The target was a thioredoxin family protein from a Dehalococcoidia bacterium.

Target sequence: MEMTEERFLKGMTPTEHVGRMKVNRGRFVEVMSAVEIPQEDREYFADLTSPLRVAVVTEDWCGDHVSTVPVLYRLAVESGKLDVRVFMRDESWDLADAFLPPHRRDTVPVFAFFTGGDMRWIAVFIETSRGLVPVLDGMDDAIRDSLAHLPDIRADVNDMSQETRTALRRERGLYRVNHAAEWGRVISGDFRDVVADGLSRGPNSPPAEAGTEWPVPVA

The binder began as a 63-residue helical minibinder: MTEEEIKLFKKFLKEILKNWDKYSELERELFLRAYKDAKKNDSFKEFKATVYLLYLDMKASNR

Computed backbone of the complex, before any changes:
Amino acid sequence: MEMTEERFLKGMTPTEHVGRMKVNRGRFVEVMSAVEIPQEDREYFADLTSPLRVAVVTEDWCGDHVSTVPVLYRLAVESGKLDVRVFMRDESWDLADAFLPPHRRDTVPVFAFFTGGDMRWIAVFIETSRGLVPVLDGMDDAIRDSLAHLPDIRADVNDMSQETRTALRRERGLYRVNHAAEWGRVISGDFRDVVADGLSRGPNSPPAEAGTEWPVPVA
Amino acid sequence: MTEEEIKLFKKFLKEILKNWDKYSELERELFLRAYKDAKKNDSFKEFKATVYLLYLDMKASNR
């Protein structure tokens, strides 16, 4: 199924999205202010001959949403070349199914990039930068170590007390804000790279893919 | 902020103020409260983000 212009235009603008956030809004806003967009990435997008359209399928509770979507918003405002619309995954399963392989249909955030005039799908960025996965693992280790005084800090989340879950959520949020500049540079570069790859492909080629990967299920 | 970031931010702020009457009452209140809170708390992180969002909204809304 292809994304139509009509479907795209029904998505939330970034201002509408942030205005409706029920969770993580404060951290999202702090990350957006703290990210640093490299000049070469800003210029790459600003120099595009025509704006791109970006559909974001996401949910506000996701940590990767907090770290990645603000980078896209900063690129959009600073370049003037990205028209962004946001769709909540739980209300947009048709888009999740269109942009993701079946075994990953519940993954958020997902960024689908299109040429503006004809809505040609050129690229998809899934979840977060692949290079940040070990960094995110290190974050969780560091946070659990700093909270070692909580006896259930290493239990499954569903088995944690509310006190421990609250502490973990607070520390994850602070960590993401404190690393937003460095992580934002990585994410910005990966957005640029996947778009450049997608635009370099022929019009009948599948979209370029970036972000995290999982093994394809055996048929 | 880099020199280029400051230049862009001033541009965005100028455009928001130039188009002030085109924003809704709620959007104008958001701007004013974010500015007031930023001065009170000596922290401009939320005001900076508010400026980015209102500028982006102006461009997306075809105002």

The site was a largely helical surface spanning target residues T13 to S33 and the stretch around Y73 and V77, where nonpolar side chains lay among charged ones. The starting binder met it with its first and third helices. Every structure and every effect on binding described here was computed, and none was measured. Each mutant was compared with the incumbent, the best design up to that point.

## Mutant 1

Y52M with L56H was computed to be favorable, and became the incumbent. In the binder's third helix, Y52 had rested against target R74 and V77, which methionine only grazed. H56 gave up leucine's contact with target P14 but hydrogen-bonded to the backbone of A76 and L82. The binder also shifted, drawing its first helix away and its second toward target T15, E16 and G19. Neither mutation could be credited alone.

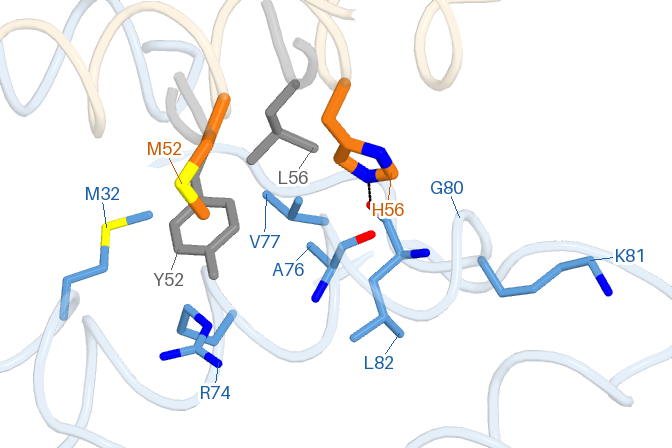
Y52M and L56H near target R74, A76, V77 and L82, with old side chains gray, new ones orange and target residues blue. Each close-up shows one of several predicted models, with close polar atoms joined by dashes; the text counts only contacts that most of the models share.

## Mutant 2

L30F with L53I was strongly disfavored by the calculation. Binder L30, in the second helix, had lain against target T15 and G19, while L53 sat among P14, T15, V18, M32 and Y73. The mutant could not be placed reliably, perhaps because the bulkier ring or isoleucine's early branch spoiled a close fit.

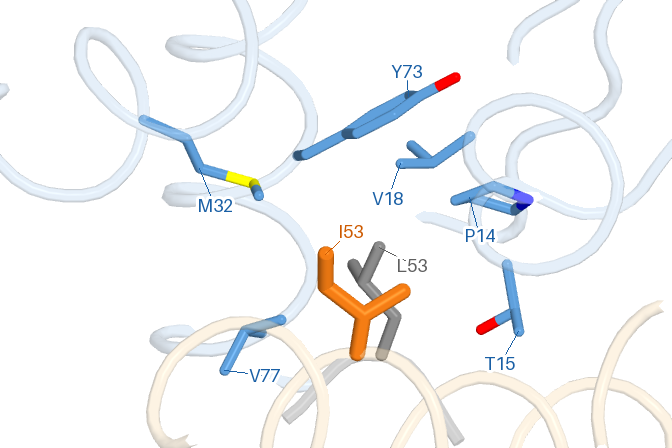
L53I beside target P14, T15, V18, M32 and Y73.

## Mutant 3

E46P was predicted to be tolerated without real gain, so the incumbent stayed. In the third helix, glutamate's salt bridge to target R25 gave way to proline's contacts with V29 and E30. Gains and losses elsewhere may have cancelled out.

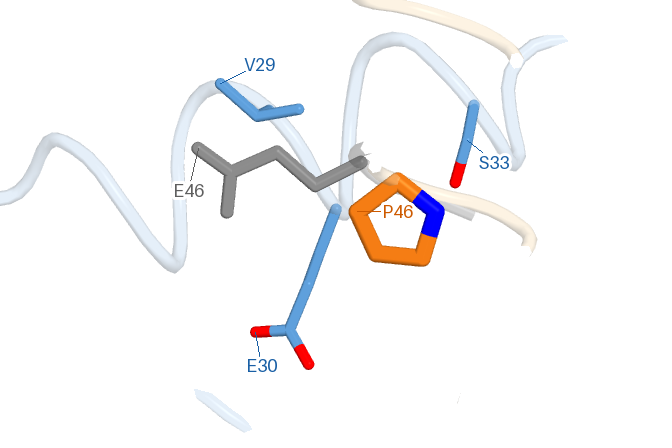
E46P near target V29, E30 and S33, with the old binder laid onto the new pose.

## Mutant 4

E46D with L53M scored far below the incumbent. The shorter aspartate lost the salt bridge to target R25, instead touching V29 and hydrogen-bonding to S33. Methionine kept most of leucine's neighbors but lost target Y73. Since proline had shed that salt bridge harmlessly, position 53 seemed the likelier cause.

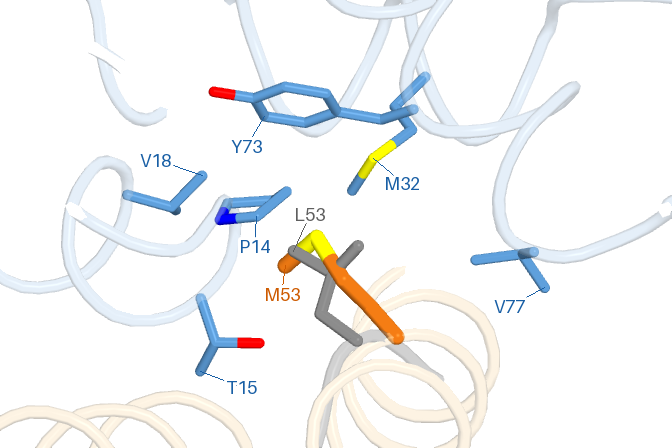
L53M among target P14, V18, M32 and Y73.

## Mutant 5

R33W was predicted to be advantageous and was carried forward. This second-helix arginine had hydrogen-bonded to the backbone of target G19, but stood near the like charge of R25. In a shifted pose, tryptophan lay across target R25, G26 and V29. It probably helped by removing repulsion and covering the flat patch that a glycine leaves on a helix.

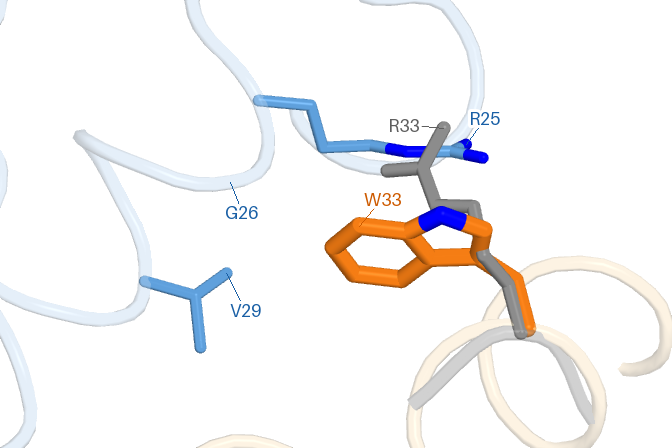
R33W against target R25, G26 and V29, with the old binder laid onto the new pose.

## Mutant 6

L26K with K45F was computed to be very unfavorable. In the second helix, L26 had leaned on target R20, whereas lysine found no lasting partner, possibly repelled by that arginine. In the third, F45 kept lysine's contact with target S33 and added A34 and a backbone hydrogen bond, which did not rescue the pair.

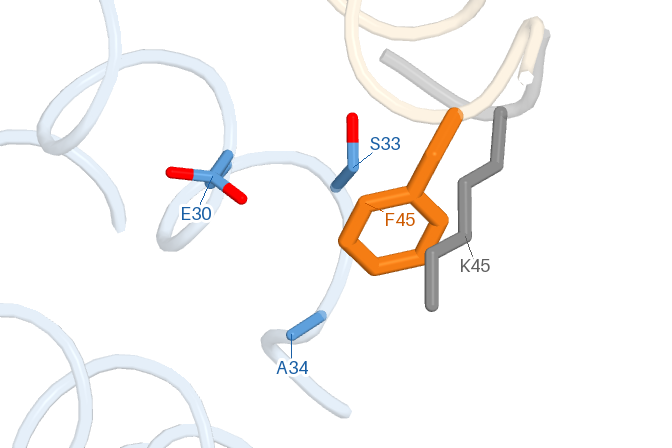
K45F near target E30, S33 and A34.

## Mutant 7

The calculation heavily disfavored E27N with E46Q. In the second helix, N27 kept glutamate's hydrogen bond to target T15 but no longer nestled against it. Q46 touched target V29 and E30 just as E46 had. Both mutations removed a negative charge, but these small contact changes hardly explained so large a drop.

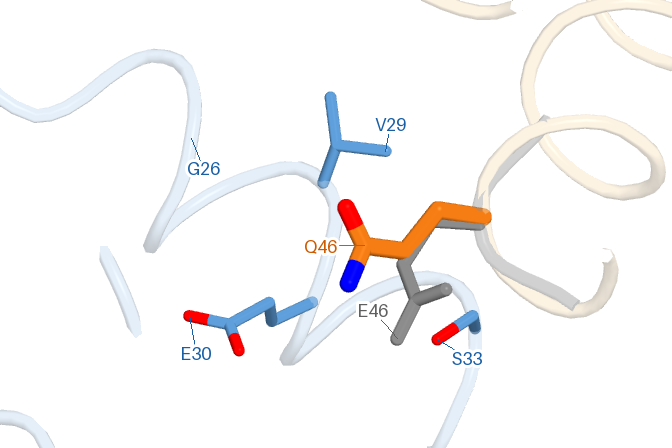
E46Q near target G26, V29, E30 and S33.

## Mutant 8

L26F scored below the incumbent. The ring reached beyond target R20 to E16 and G19, and new salt bridges formed elsewhere. However, binder E27 lost its hydrogen bond to target T15, L30 left V18, and W33 left G26. The larger residue may have pried its neighbors off the target.

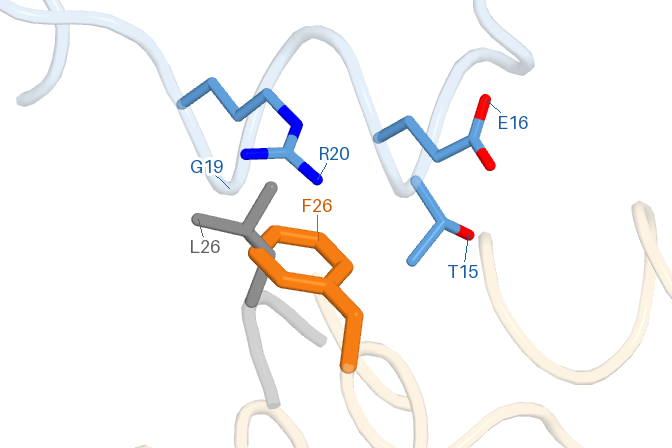
L26F beside target E16, G19 and R20.

## Mutant 9

E27D was predicted to be damaging. Like asparagine, aspartate still hydrogen-bonded to target T15 but lost the snug contact with it. Here the charge was unchanged, which suggested that glutamate's extra length mattered.

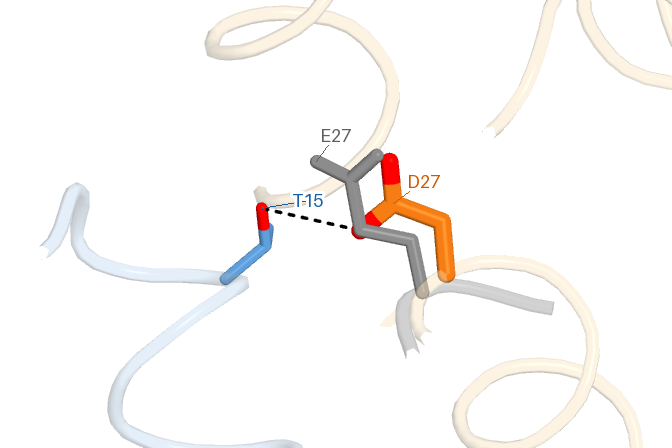
E27D next to target T15.

## Mutant 10

W33E with H56M was computed to be highly unfavorable. Glutamate abandoned tryptophan's patch on target R25, G26 and V29, despite carrying the charge opposite to R25, and other second-helix contacts fell away. M56 added target P14 and A76 to histidine's V77, so the lost ring was the more plausible cause.

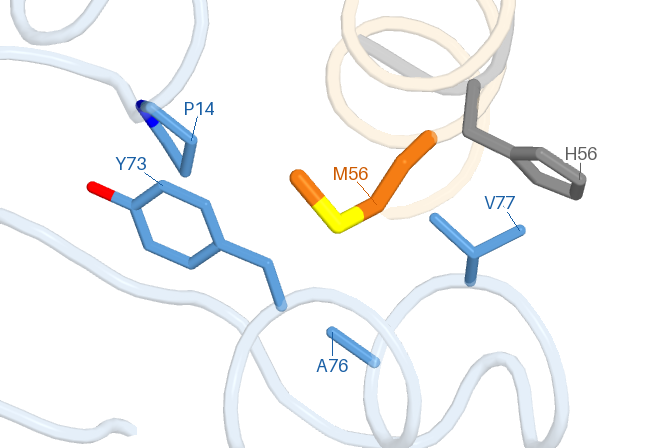
H56M near target P14, A76 and V77.

## Mutant 11

L53F with D57Q scored far below the incumbent. L53 had occupied the hollow formed by target P14, T15, M32 and Y73. One turn along, binder D57 had touched P14 and hydrogen-bonded to both the side chain and backbone of T15, a role suited to a short acid near the start of a helix. The mutant had no trustworthy placement, and either change could have been responsible.

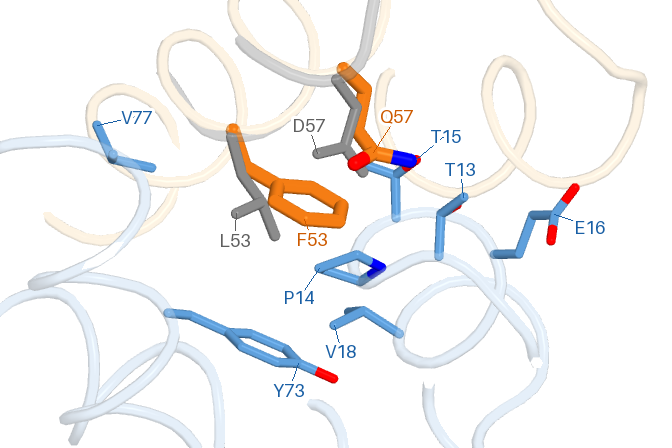
L53F and D57Q near target P14, T15, V18 and Y73, with the mutant laid onto the earlier design's pose.

## Mutant 12

I6K with E46P was favored by the calculation, and both were kept. Position 6, in the first helix, had no stable target contact before or after. P46 added target S33 to glutamate's V29 and E30, and binder H56 regained its hydrogen bond to the A76 backbone. Proline can suit a helix's first turn, but it had been neutral in an earlier background, so the source of the gain remained uncertain.

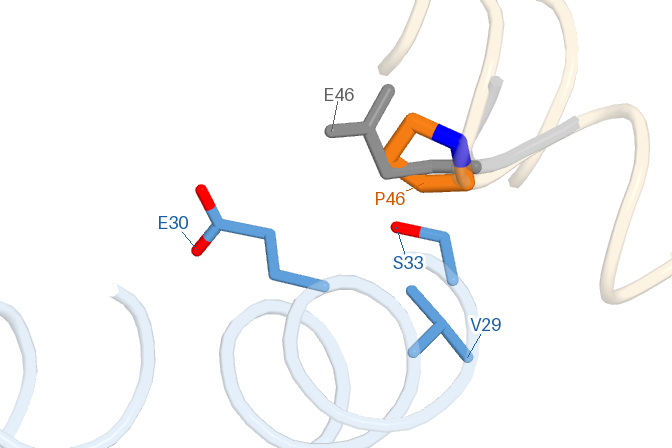
E46P beside target V29, E30 and S33.

## Mutant 13

L30V with P46W scored about level with the incumbent and was not adopted. The smaller V30 lost target V18, while W46 left E30 and S33 to reach V18 and R25, still touching V29. The pose shifted, and binder W33 lost target G26 and V29. One residue's added bulk may have compensated for the other's shrinkage.

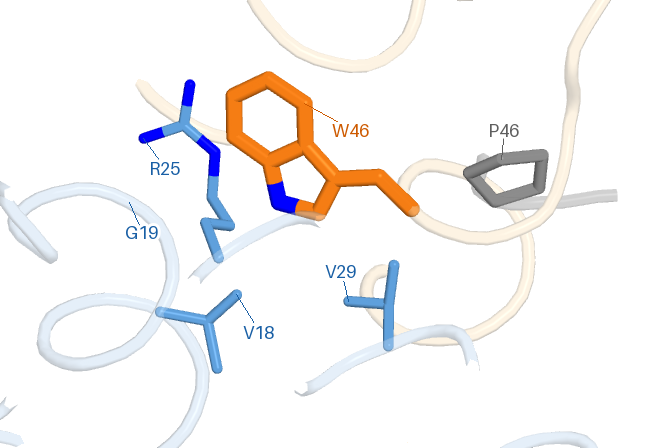
P46W near target V18, R25 and V29, with the old binder laid onto the new pose.

## Mutant 14

F12Y with L26V scored above the incumbent and replaced it. Neither ring at first-helix position 12 held a target contact. Valine kept target G19 and R20 while releasing E16, and binder E27 settled against T15. A compact residue may have left its neighbor room, consistent with L26F, although an indirect contribution from Y12 could not be excluded.

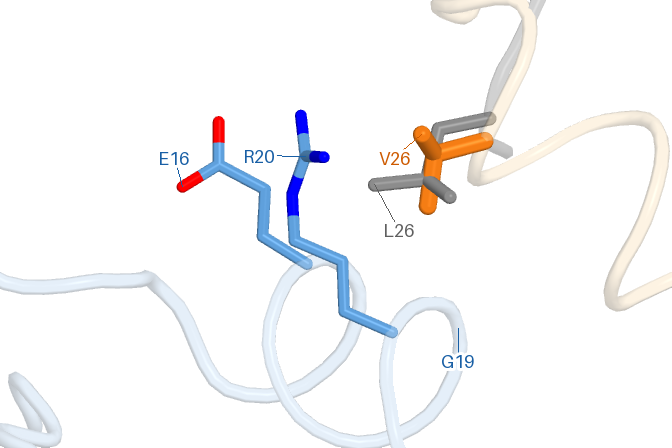
L26V beside target E16, G19 and R20.

## Mutant 15

P46V with L53F was predicted to be severely damaging. V46 kept target E30 but lost V29. F53 retained all of leucine's neighbors and added V18, yet binder L30, W33 and A49 lost touch with target T15, V29 and M32, respectively. The ring may have been too large to let the surrounding residues seat properly.

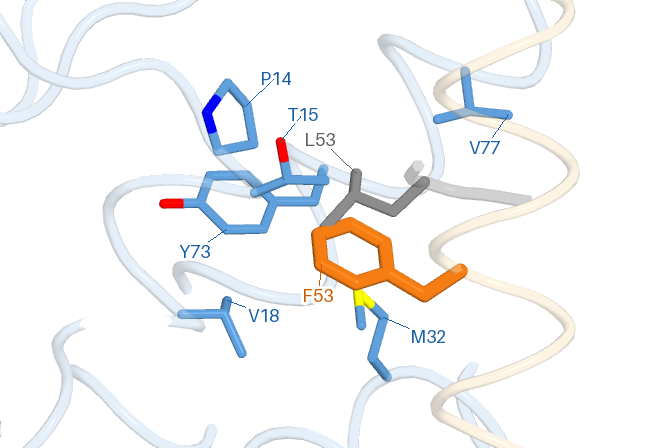
L53F among target P14, V18, M32 and Y73.

## Mutant 16

S43V was computed to be neutral and was set aside. Neither residue at this binder loop position made a lasting target contact.

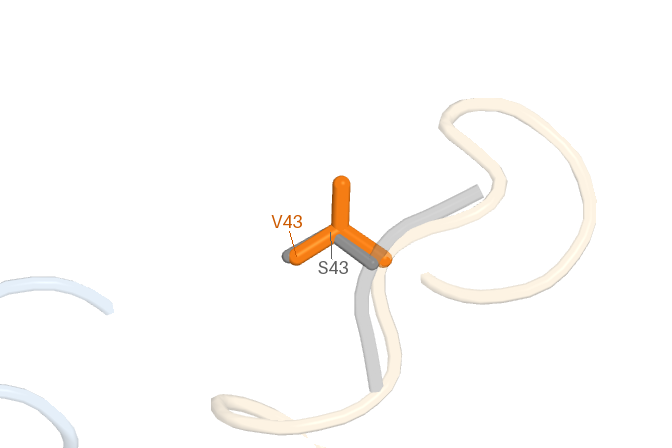
S43V, with no target residue close enough to be drawn.

## Mutant 17

The calculation disfavored W33T with L54K. Threonine hydrogen-bonded to target R25 but left G26 and V29 uncovered. In the third helix, K54 kept leucine's contact with target T15 and added a backbone hydrogen bond, while binder E27 lost its own bond to T15. The new polar contacts apparently could not offset these losses.

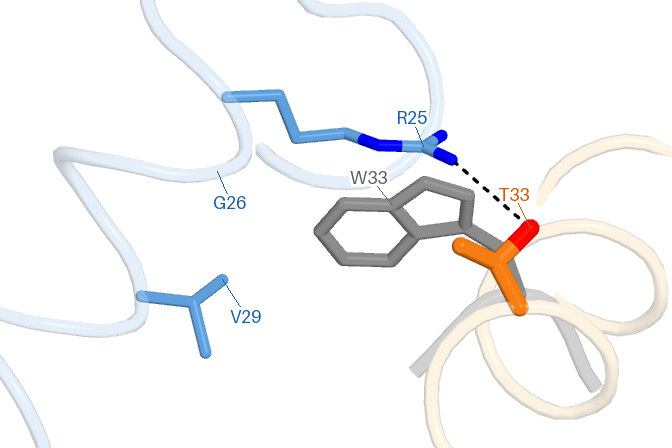
W33T near target R25, G26 and V29.

## Mutant 18

The reversion W33R was computed to be unfavorable. Arginine again faced the like charge of target R25 and no longer covered G26 or V29, while binder P46 and A49 also lost contacts. Made alone, this mutation reinforced the case for tryptophan.

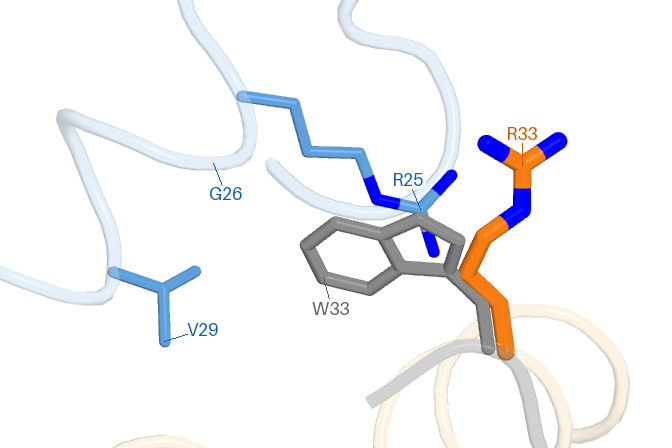
W33R near target R25, G26 and V29.

## The final design

The best design was mutant 14, which carried I6K, F12Y, L26V, R33W, E46P, Y52M and L56H. It scored far above the start, with a confidently predicted interface built on its second and third helices.

Final sequence: MTEEEKKLFKKYLKEILKNWDKYSEVERELFLWAYKDAKKNDSFKPFKATVMLLYHDMKASNR

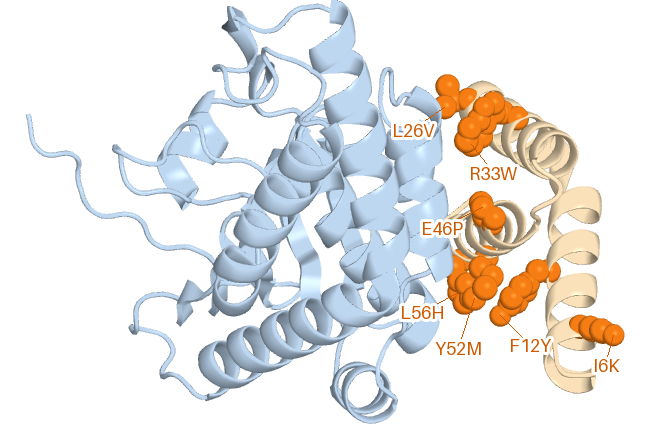
The whole final complex, with the target pale blue, the binder pale orange and side chains that differ from the start as orange spheres.

The predictions favored a broad aromatic ring at binder position 33, covering target R25, G26 and V29, over charged or small polar residues. They favored leucine at 53, against target P14, T15, M32 and Y73. Every mutant replacing it fared far worse, though each carried a second mutation. Around target T15, they favored the full length of glutamate at 27, and the best design retained L30 and the hydrogen-bonding D57.

At the edges, the favored designs had a compact nonpolar residue at binder position 26, and M52 and H56 beside target V77. Position 46 accepted proline and did not need a salt bridge. The predictions argued against positive charge facing target R25, and probably R20, and against extra bulk at 26 or 53, where added contacts came at the neighbors' expense.